Side-chain substitutions in a nanobody against a DUF1801 protein

The target, a DUF1801 domain-containing protein from Alphaproteobacteria: MSDLKTQENDGDVLAYLESVPKRLDDSRVLLSLMERVSGCPPKMWGDSIVGFGAYEYTNTTGKPARWMLTGFAPRKAQMSIYVMNGFSRYKEQLERLGKHKHSVSCLYVTRLANIDLGVLEEILTDSLAQMRETYGAP

The starting nanobody: EVKLVESGGGLVQPGGSLRLSCAASGSISDLLIMGWYRQTPGKQRDLVADINIKRTPFYGDSVKGRFTISRDNTKNTVYLQMNSLKPEDTAVYYCYGAVNPFAEYWGQGTQVTVSS

Predicted complex (target, then binder):
Amino acid sequence: MSDLKTQENDGDVLAYLESVPKRLDDSRVLLSLMERVSGCPPKMWGDSIVGFGAYEYTNTTGKPARWMLTGFAPRKAQMSIYVMNGFSRYKEQLERLGKHKHSVSCLYVTRLANIDLGVLEEILTDSLAQMRETYGAP
Amino acid sequence: EVKLVESGGGLVQPGGSLRLSCAASGSISDLLIMGWYRQTPGKQRDLVADINIKRTPFYGDSVKGRFTISRDNTKNTVYLQMNSLKPEDTAVYYCYGAVNPFAEYWGQGTQVTVSS
């Protein structure tokens, strides 16, 4: 995988989030929500992503590689929220969620005040369960 | 880098069938999900179907019962069997695959036209 530089590390999550003050309040909300829903402590992934949990997959060289179960990144223009099994099965939830954009597996939200956090929690809870079942992740 | 190549599109009469294939090539990790989206002019891409690495499928409402998705993990290939085709199924069909949000891949698209 060409994404080898984005690795789980021991970087200071709170210090990083504080370095993005425009997103800090929303980042604290996501930090608490994702830690609670996942049961996993937050970890830095690369320089800019806060991830929760991990699963293993086989990379292109036949070796085990790791990736986060869920996470977020405070970006200049929006909050990126990662839902690893994708949004194909969450059409109903996305219709109730509030103001957002999404790719297949990344949700983009300008402000958390624009969305229903209960609906987000529904999506995250199901996504984590599906990912754990698929990959046998704790 | 991973490339997704679609095949099997074309012109078909209403009620007919087509089978789309999409092969992933290049240096590739396990694709957690593979699938198909379609797009008509002026509209957003809509999910047709996807299938995870354990071969559990998920279908968009408009194609349930008519389309069947499958995958061959040893060939990194996803297939879409499209039966009972309707004019409303006319679209560009895009193959999709992903390991994670930073490793998502799209094909160039293949035209499916359902017309007499």

Residues are numbered sequentially along each chain, not by an antibody scheme. All structures and binding changes here come from a model that evaluates predicted interfaces, and none is measured.

The site spans strands, loops and helices. The binder's CDR3 lies against target Tyr55, Tyr57, Trp67, Tyr82, Met84 and Ser105. Its CDR2 meets the loop carrying target Ser88 and Arg89, and its CDR1 reaches target Met131 and Tyr135. Each design is compared with the parent sequence, meaning the best one so far.

Per the model, D30L+D50G+P101F probably impairs recognition of the target severely. In the parent, binder Asp50 hydrogen-bonds to target Ser88 and forms a salt bridge with Arg89, which glycine cannot do. Binder Pro101 rests against target Tyr82, Met84 and Ser105, where phenylalanine may be too bulky, while binder Asp30 makes little contact. The variant has no reliable placement, so these explanations are inferences.

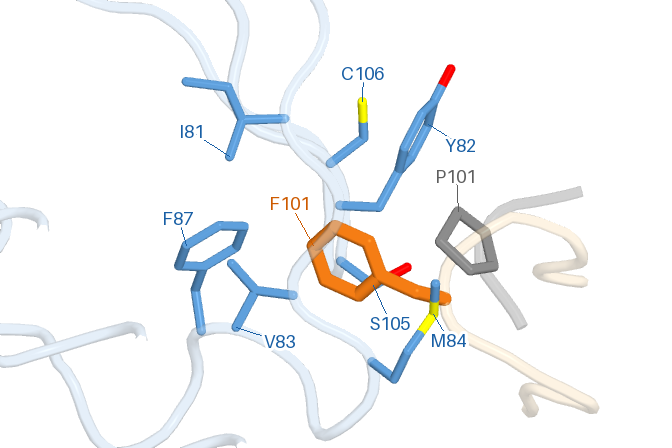
P101F on the parent's pose near target Tyr82, Met84 and Ser105, with the old side chain gray, the new one orange and target residues blue. Only one of the repeated predictions is pictured each time, with dashes for its possible hydrogen bonds; the text counts only contacts that most of the models share.

With S27R+S29T+F102Y in place, the target is predicted to be engaged less well than by the parent. Binder Ser27 and Ser29 in CDR1 have little hold on it, whereas binder Phe102 lies against target Ile49, Trp67 and Tyr82. Tyrosine adds a hydroxyl to that ring, but without a dependable pose no single substitution can be blamed.

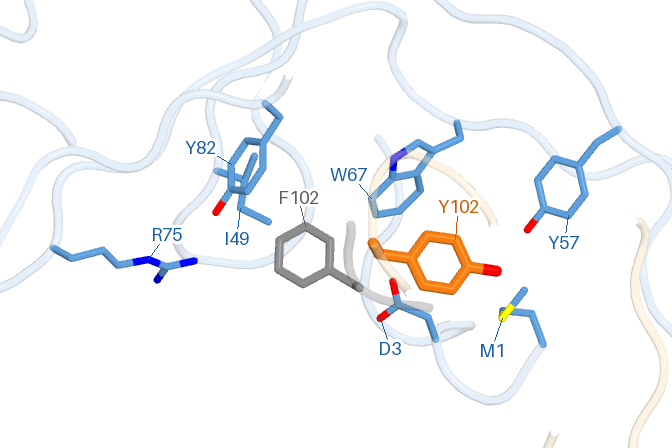
F102Y on the parent's pose near target Ile49, Trp67 and Tyr82.

The P101R+F102V+E104F variant's computed affinity falls sharply. Three CDR3 contacts change together: a compact proline becomes long and charged, an aromatic ring is removed, and binder Glu104 gives up the carboxylate that hydrogen-bonds to target Ser105. The model finds no convincing complex.

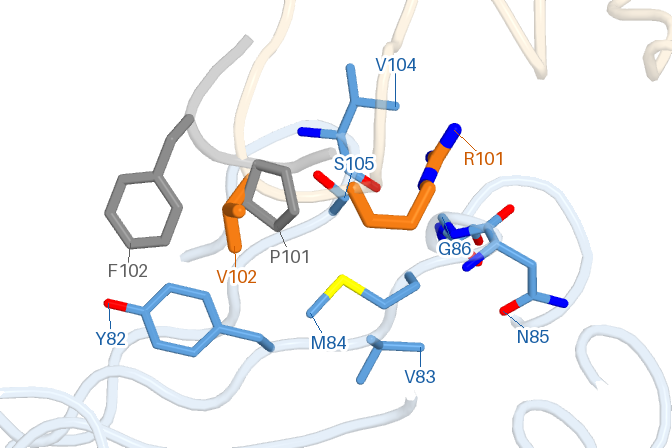
P101R and F102V on the parent's pose near target Tyr82, Met84 and Ser105.

I28Q+F58L+N100F appears highly detrimental to predicted binding. Binder Ile28 only grazes target Thr60, but binder Phe58 covers target Ser88 and Arg89, and binder Asn100 sits against target Trp67. Leucine may cover less of the arginine, and phenylalanine may crowd the tryptophan, though the variant's placement is too uncertain to tell.

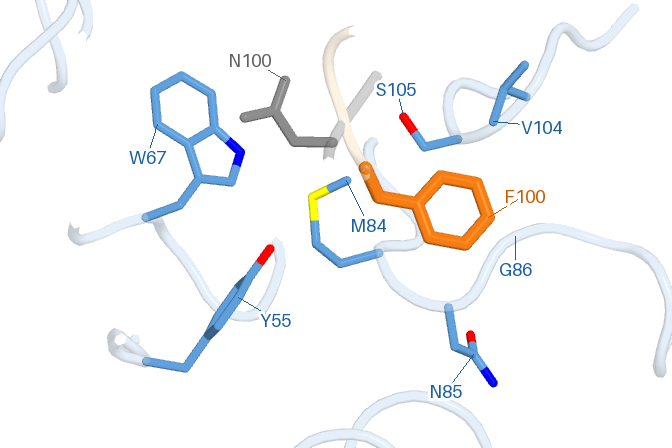
N100F near target Tyr55, Trp67 and Met84.

If you make L32F+I53V+F102Y, predicted binding goes down. Binder residue 32 leaves target Met131 and Tyr135 for Asn85, and residue 53 remains marginal. Binder Tyr102 keeps target Trp67 but loses Ile49 and Tyr82, and a hydrogen bond from binder Glu104 to target Ser105 disappears. Reduced packing may explain the decline. The starting sequence is still the parent.

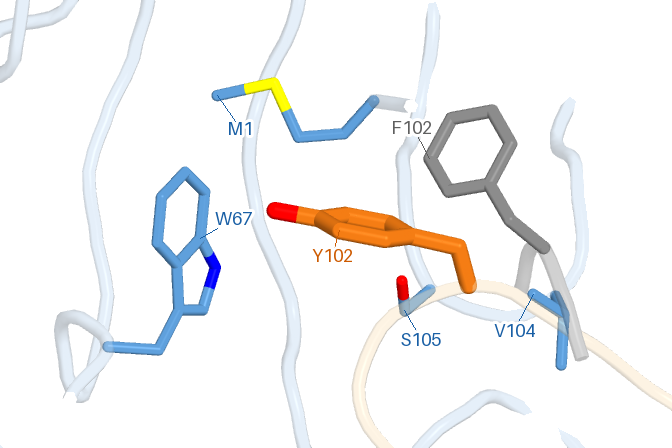
F102Y near target Trp67 and Ser105, with the parent laid onto the new pose.

Set L32M+D50L+F58N against the parent, and the variant is expected to bind far more weakly. Methionine keeps binder position 32 hydrophobic, but the other two substitutions remove both the charge and the ring that meet target Arg89. That is a plausible cause, although no trustworthy pose emerges.

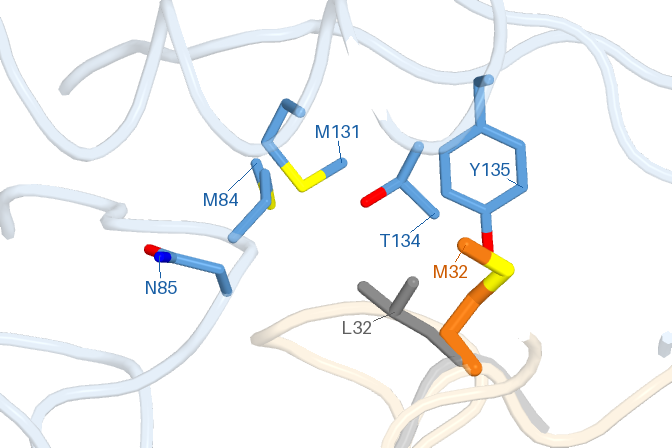
L32M on the parent's pose near target Met131 and Tyr135.

According to the model, I28T+L32N+A98F probably enhances recognition greatly. Binder Thr28 hydrogen-bonds to the backbone of target Thr60, which isoleucine's side chain cannot do. Binder Phe98 packs against target Asn85 and Val104, where alanine had no steady contact, while binder Asn32 touches the target more lightly than leucine did. The pose shifts, adding a salt bridge from binder Asp46 to target Lys91 and a hydrogen bond from binder Asn52 to target Gln130. The credit cannot be divided, and all three substitutions pass into the new parent sequence.

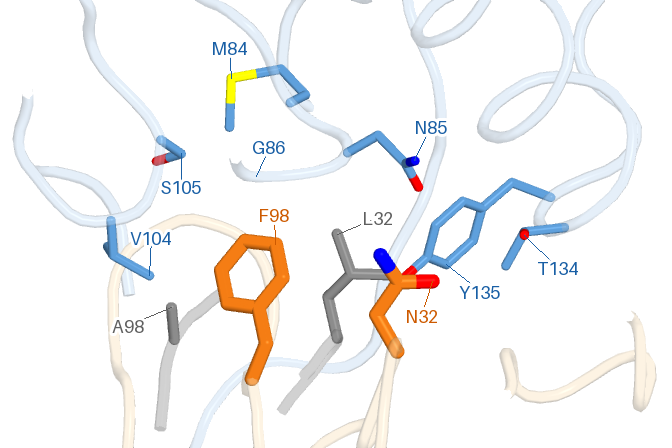
L32N and A98F near target Asn85, Val104 and Tyr135.

With S29G+F98R+P101R, modelled engagement is much poorer than the parent's. Glycine loses the hydrogen bond from binder Ser29 to the backbone of target Asn59. Binder Arg98 bonds to the backbone of target Asn85 but leaves Val104, and binder Arg101 keeps target Trp67 while trading Tyr57 for Met84. Burying two charges beside largely nonpolar residues is probably costly.

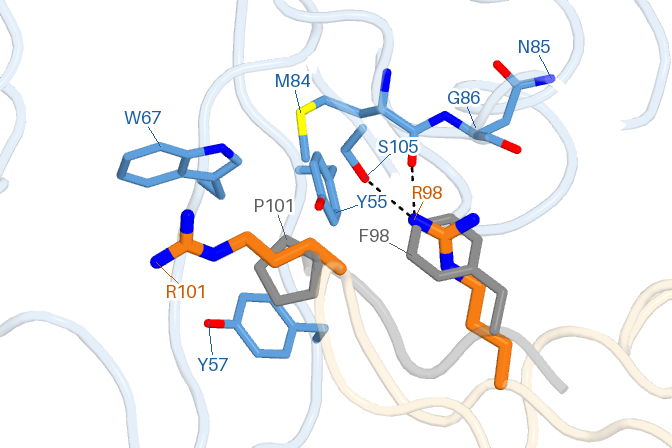
P101R and F98R near target Trp67, Met84 and Asn85.

For D50L+P57F+F102S, predicted affinity decreases steeply, and the model cannot place the binder with confidence. Leucine cannot pair with target Arg89 as binder Asp50 does, and serine offers target Trp67 and Tyr82 little surface compared with binder Phe102. Binder Pro57 scarcely meets the target, but replacing it could alter the shape of CDR2.

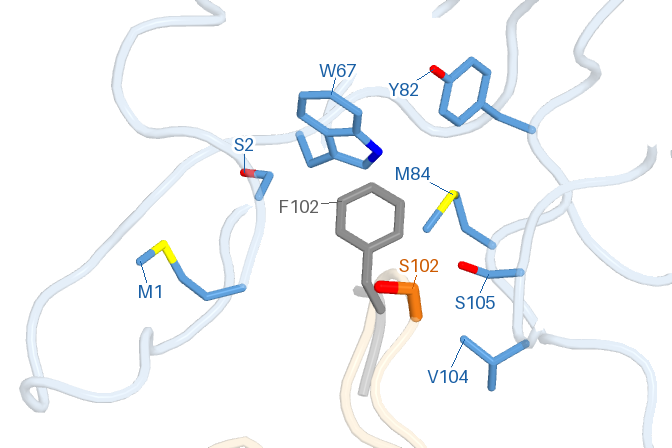
F102S on the parent's pose near target Trp67 and Tyr82.

N32L+F98A+F102E looks very harmful to modelled binding. Two substitutions restore starting residues: binder Leu32 now lies against target Tyr57 and Trp67, and binder Ala98 loses the ring's contacts. Binder Glu102 gains a salt bridge to target Arg75 and a hydrogen bond to Tyr82. These apparently do not compensate for a shifted pose that breaks the bonds to target Thr60, Lys91 and Gln130.

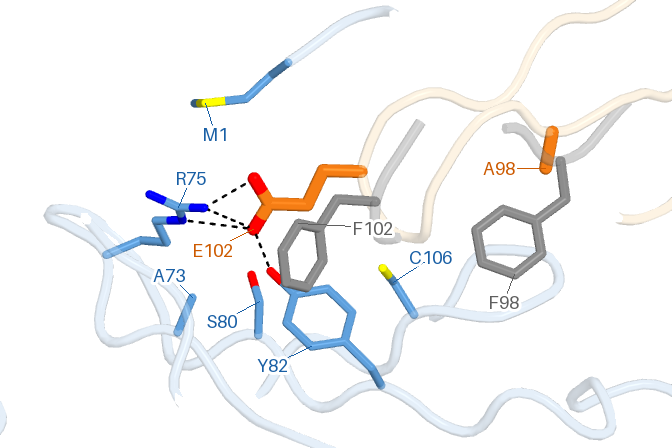
F102E and F98A with target Arg75 and Tyr82, the parent laid onto the new pose.

Make S29Y+F98M+F102I, and computed binding drops a long way. Binder Tyr29 leans on target Thr60 in place of the serine's hydrogen bond to target Asn59. Binder Met98 retains only target Val104, and binder Ile102 only target Trp67. Both CDR3 replacements are hydrophobic yet reach fewer residues than the rings did, suggesting that shape matters as well.

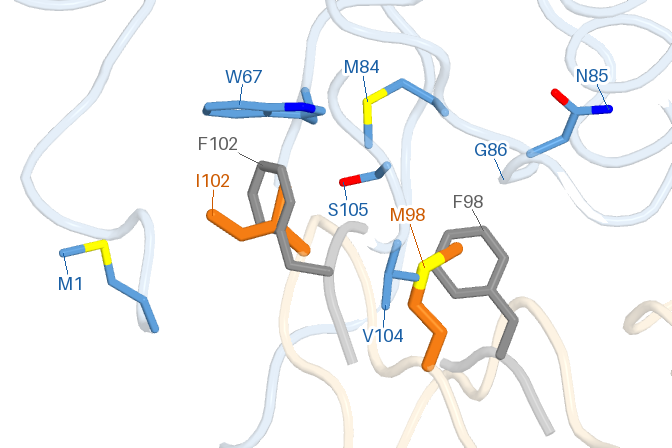
F102I and F98M near target Trp67, Asn85 and Val104.

Between N52K+F98Y+E104Y and the parent, the variant is predicted to bind much more weakly. Binder Lys52 trades a hydrogen bond to target Gln130 for bonds to Asn85 and Thr134. Binder Tyr98 adds one to the backbone of target Met84, and binder residue 104 stays against target Val104. Although binder Thr28 loses its bond to target Thr60, the contacts do not explain so large a decline.

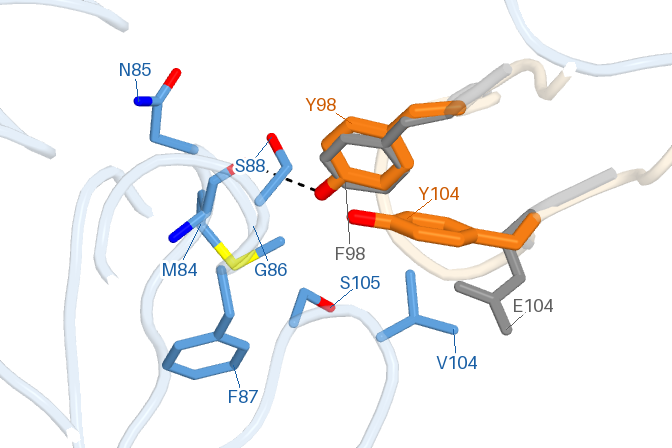
F98Y and E104Y near target Met84, Asn85 and Val104.

In the model, I33L+F102P+A103P probably leaves recognition about intact. Binder residues 33 and 103 have little contact before or after. Binder Pro102 keeps target Tyr82 and exchanges Trp67 and the target's N-terminus for Ser105. As the pose shifts, the backbones of binder Thr28 and Ser29 bond to target Thr60, perhaps offsetting the losses. An aromatic ring at binder position 102 thus seems dispensable here, but the substitutions are not carried forward.

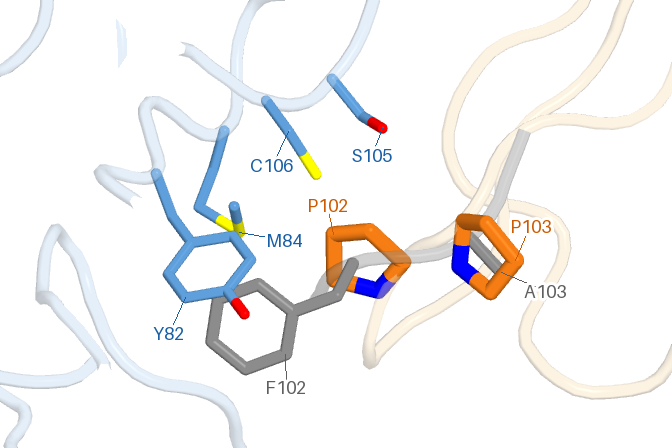
F102P and A103P near target Tyr82 and Ser105, with the parent laid onto the new pose.

With T28V+D30F+D50R, the target is expected to be engaged far less well, and no reliable pose results. Valine matches binder Thr28 in shape but lacks the hydroxyl that bonds to target Thr60. Binder Asp30 has no steady contact to lose. Arginine at binder position 50 would face target Arg89, presumably turning attraction into repulsion.

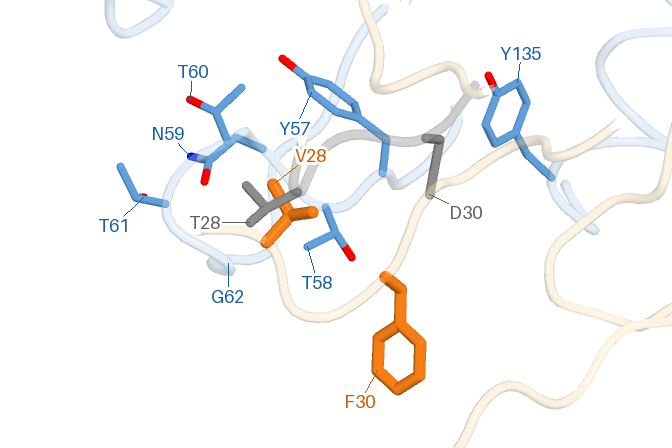
T28V and D30F near target Tyr57, Asn59 and Thr60.

The D30R+P57A+F58S variant's modelled affinity is greatly reduced. Neither Arg30 nor Ala57 of the binder holds the target, and binder Ser58 only brushes target Arg89, which the phenylalanine covered. The salt bridges from binder Asp46 and Asp50 vanish although both residues remain, and new hydrogen bonds to target Tyr135 do not make up for them. The ring at 58 may help keep this charged edge seated.

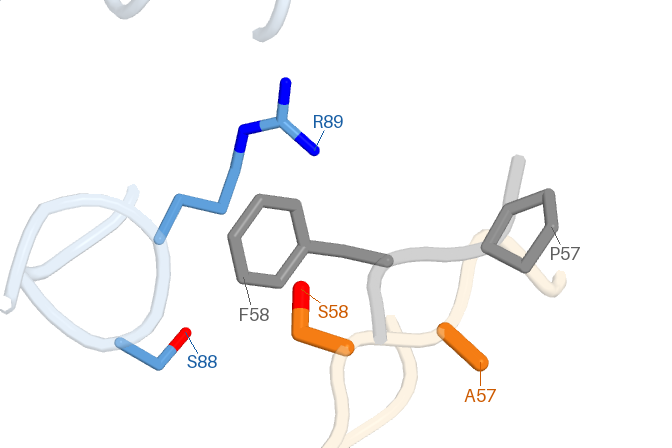
F58S and P57A beside target Ser88 and Arg89.

K54N+N100V+F102Y appears beneficial to predicted binding. Binder Lys54 lay against target Glu133 and Thr134, whereas the shorter asparagine hydrogen-bonds to the backbone of target Thr134 and rests on Tyr135. Binder Val100 gives up asparagine's hydrogen bond to target Tyr55 for nonpolar contact with Leu4 and Trp67. The pose shifts, and the CDR1 backbone bonds to target Thr60. Binder Tyr102 only skims target Tyr82 and Cys106, and it also featured in two poorer designs, so it may simply be tolerated. All three substitutions enter the parent sequence.

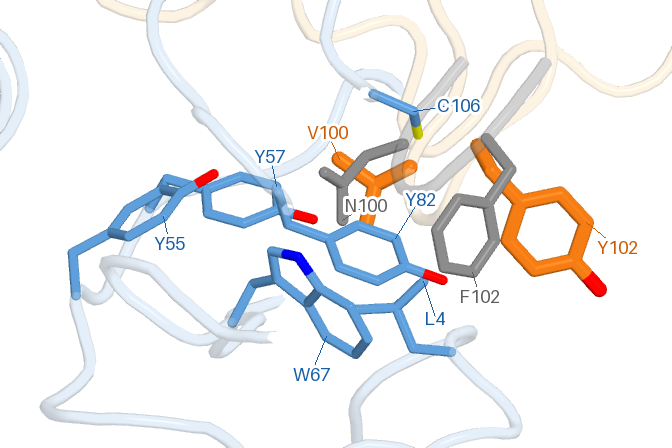
N100V and F102Y near target Leu4, Trp67 and Tyr82, with the previous parent laid onto the new pose.

If you introduce N54D+Y96W+V100I, predicted binding falls markedly. Aspartate at binder position 54 cannot donate asparagine's hydrogen bond to the backbone of target Thr134. The other substitutions enlarge binder residues already in contact, Tyr96 with target Val104 and Val100 with target Leu4 and Trp67. Crowding is possible, but the model offers no firm pose to confirm it.

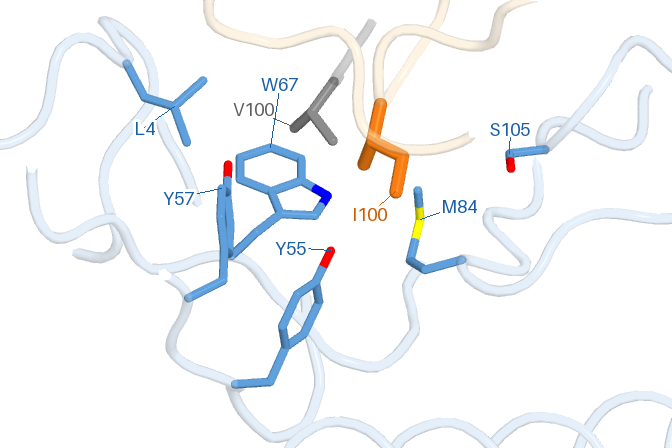
V100I on the parent's pose near target Leu4 and Trp67.

Compared with the parent, T28I+N32D+N52E is expected to bind far more weakly. In the parent, binder Thr28, Asn32 and Asn52 hydrogen-bond to target Thr60, the Tyr55 and Tyr57 pair, and Thr134, respectively. The variant docks differently: binder Ile28 has no steady contact, and binder Asp32 and Glu52 form salt bridges with target Lys99 and Arg111. The new charges seem poorly suited to the original site.

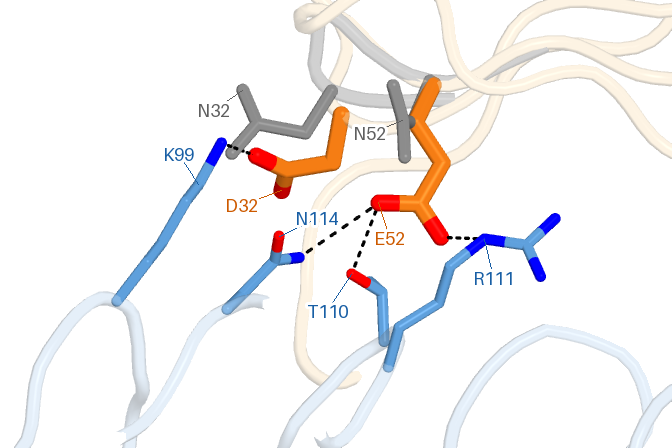
N52E and N32D near target Lys99 and Arg111, with the parent laid onto the new pose.

The best design overall carries I28T+L32N+K54N+A98F+N100V+F102Y. Its interface is modelled with confidence, and it is predicted to bind far better than the starting nanobody.

Its sequence: EVKLVESGGGLVQPGGSLRLSCAASGSTSDLNIMGWYRQTPGKQRDLVADININRTPFYGDSVKGRFTISRDNTKNTVYLQMNSLKPEDTAVYYCYGFVVPYAEYWGQGTQVTVSS

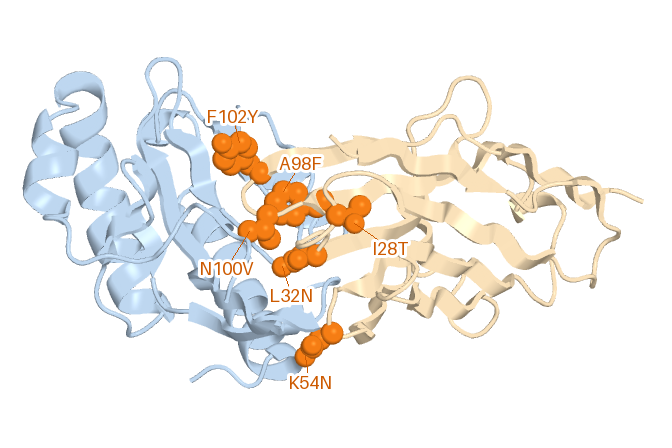
The whole final complex, with the target pale blue, the binder pale orange and the side chains that differ from the start as orange spheres.

Because substitutions always came in groups, preferences at single positions remain inferences. The predictions favor a binder with nonpolar CDR3 contacts: phenylalanine at 98 against target Met84, Val104 and Ser105, and compact Val100 and Pro101 against target Trp67. At the charged edge they favor binder Asp50 and Phe58 on target Arg89, with binder Asp46 paired to target Lys91. Elsewhere they favor small, neutral polar binder residues: Thr28 and Ser29 beside target Thr60, Asn32 at target Tyr55 and Tyr57, and Asn52 and Asn54 at target Thr134. Binder position 102 seems more flexible, with tyrosine and proline each tolerated in some combination.

The predictions argue against replacing binder Asp50, Phe58 or Phe98, enlarging Pro101, or putting charges in place of the binder's asparagines at 32, 52 and 54. They also give little reason to pursue a new salt bridge or hydrogen bond that comes at the expense of the existing fit.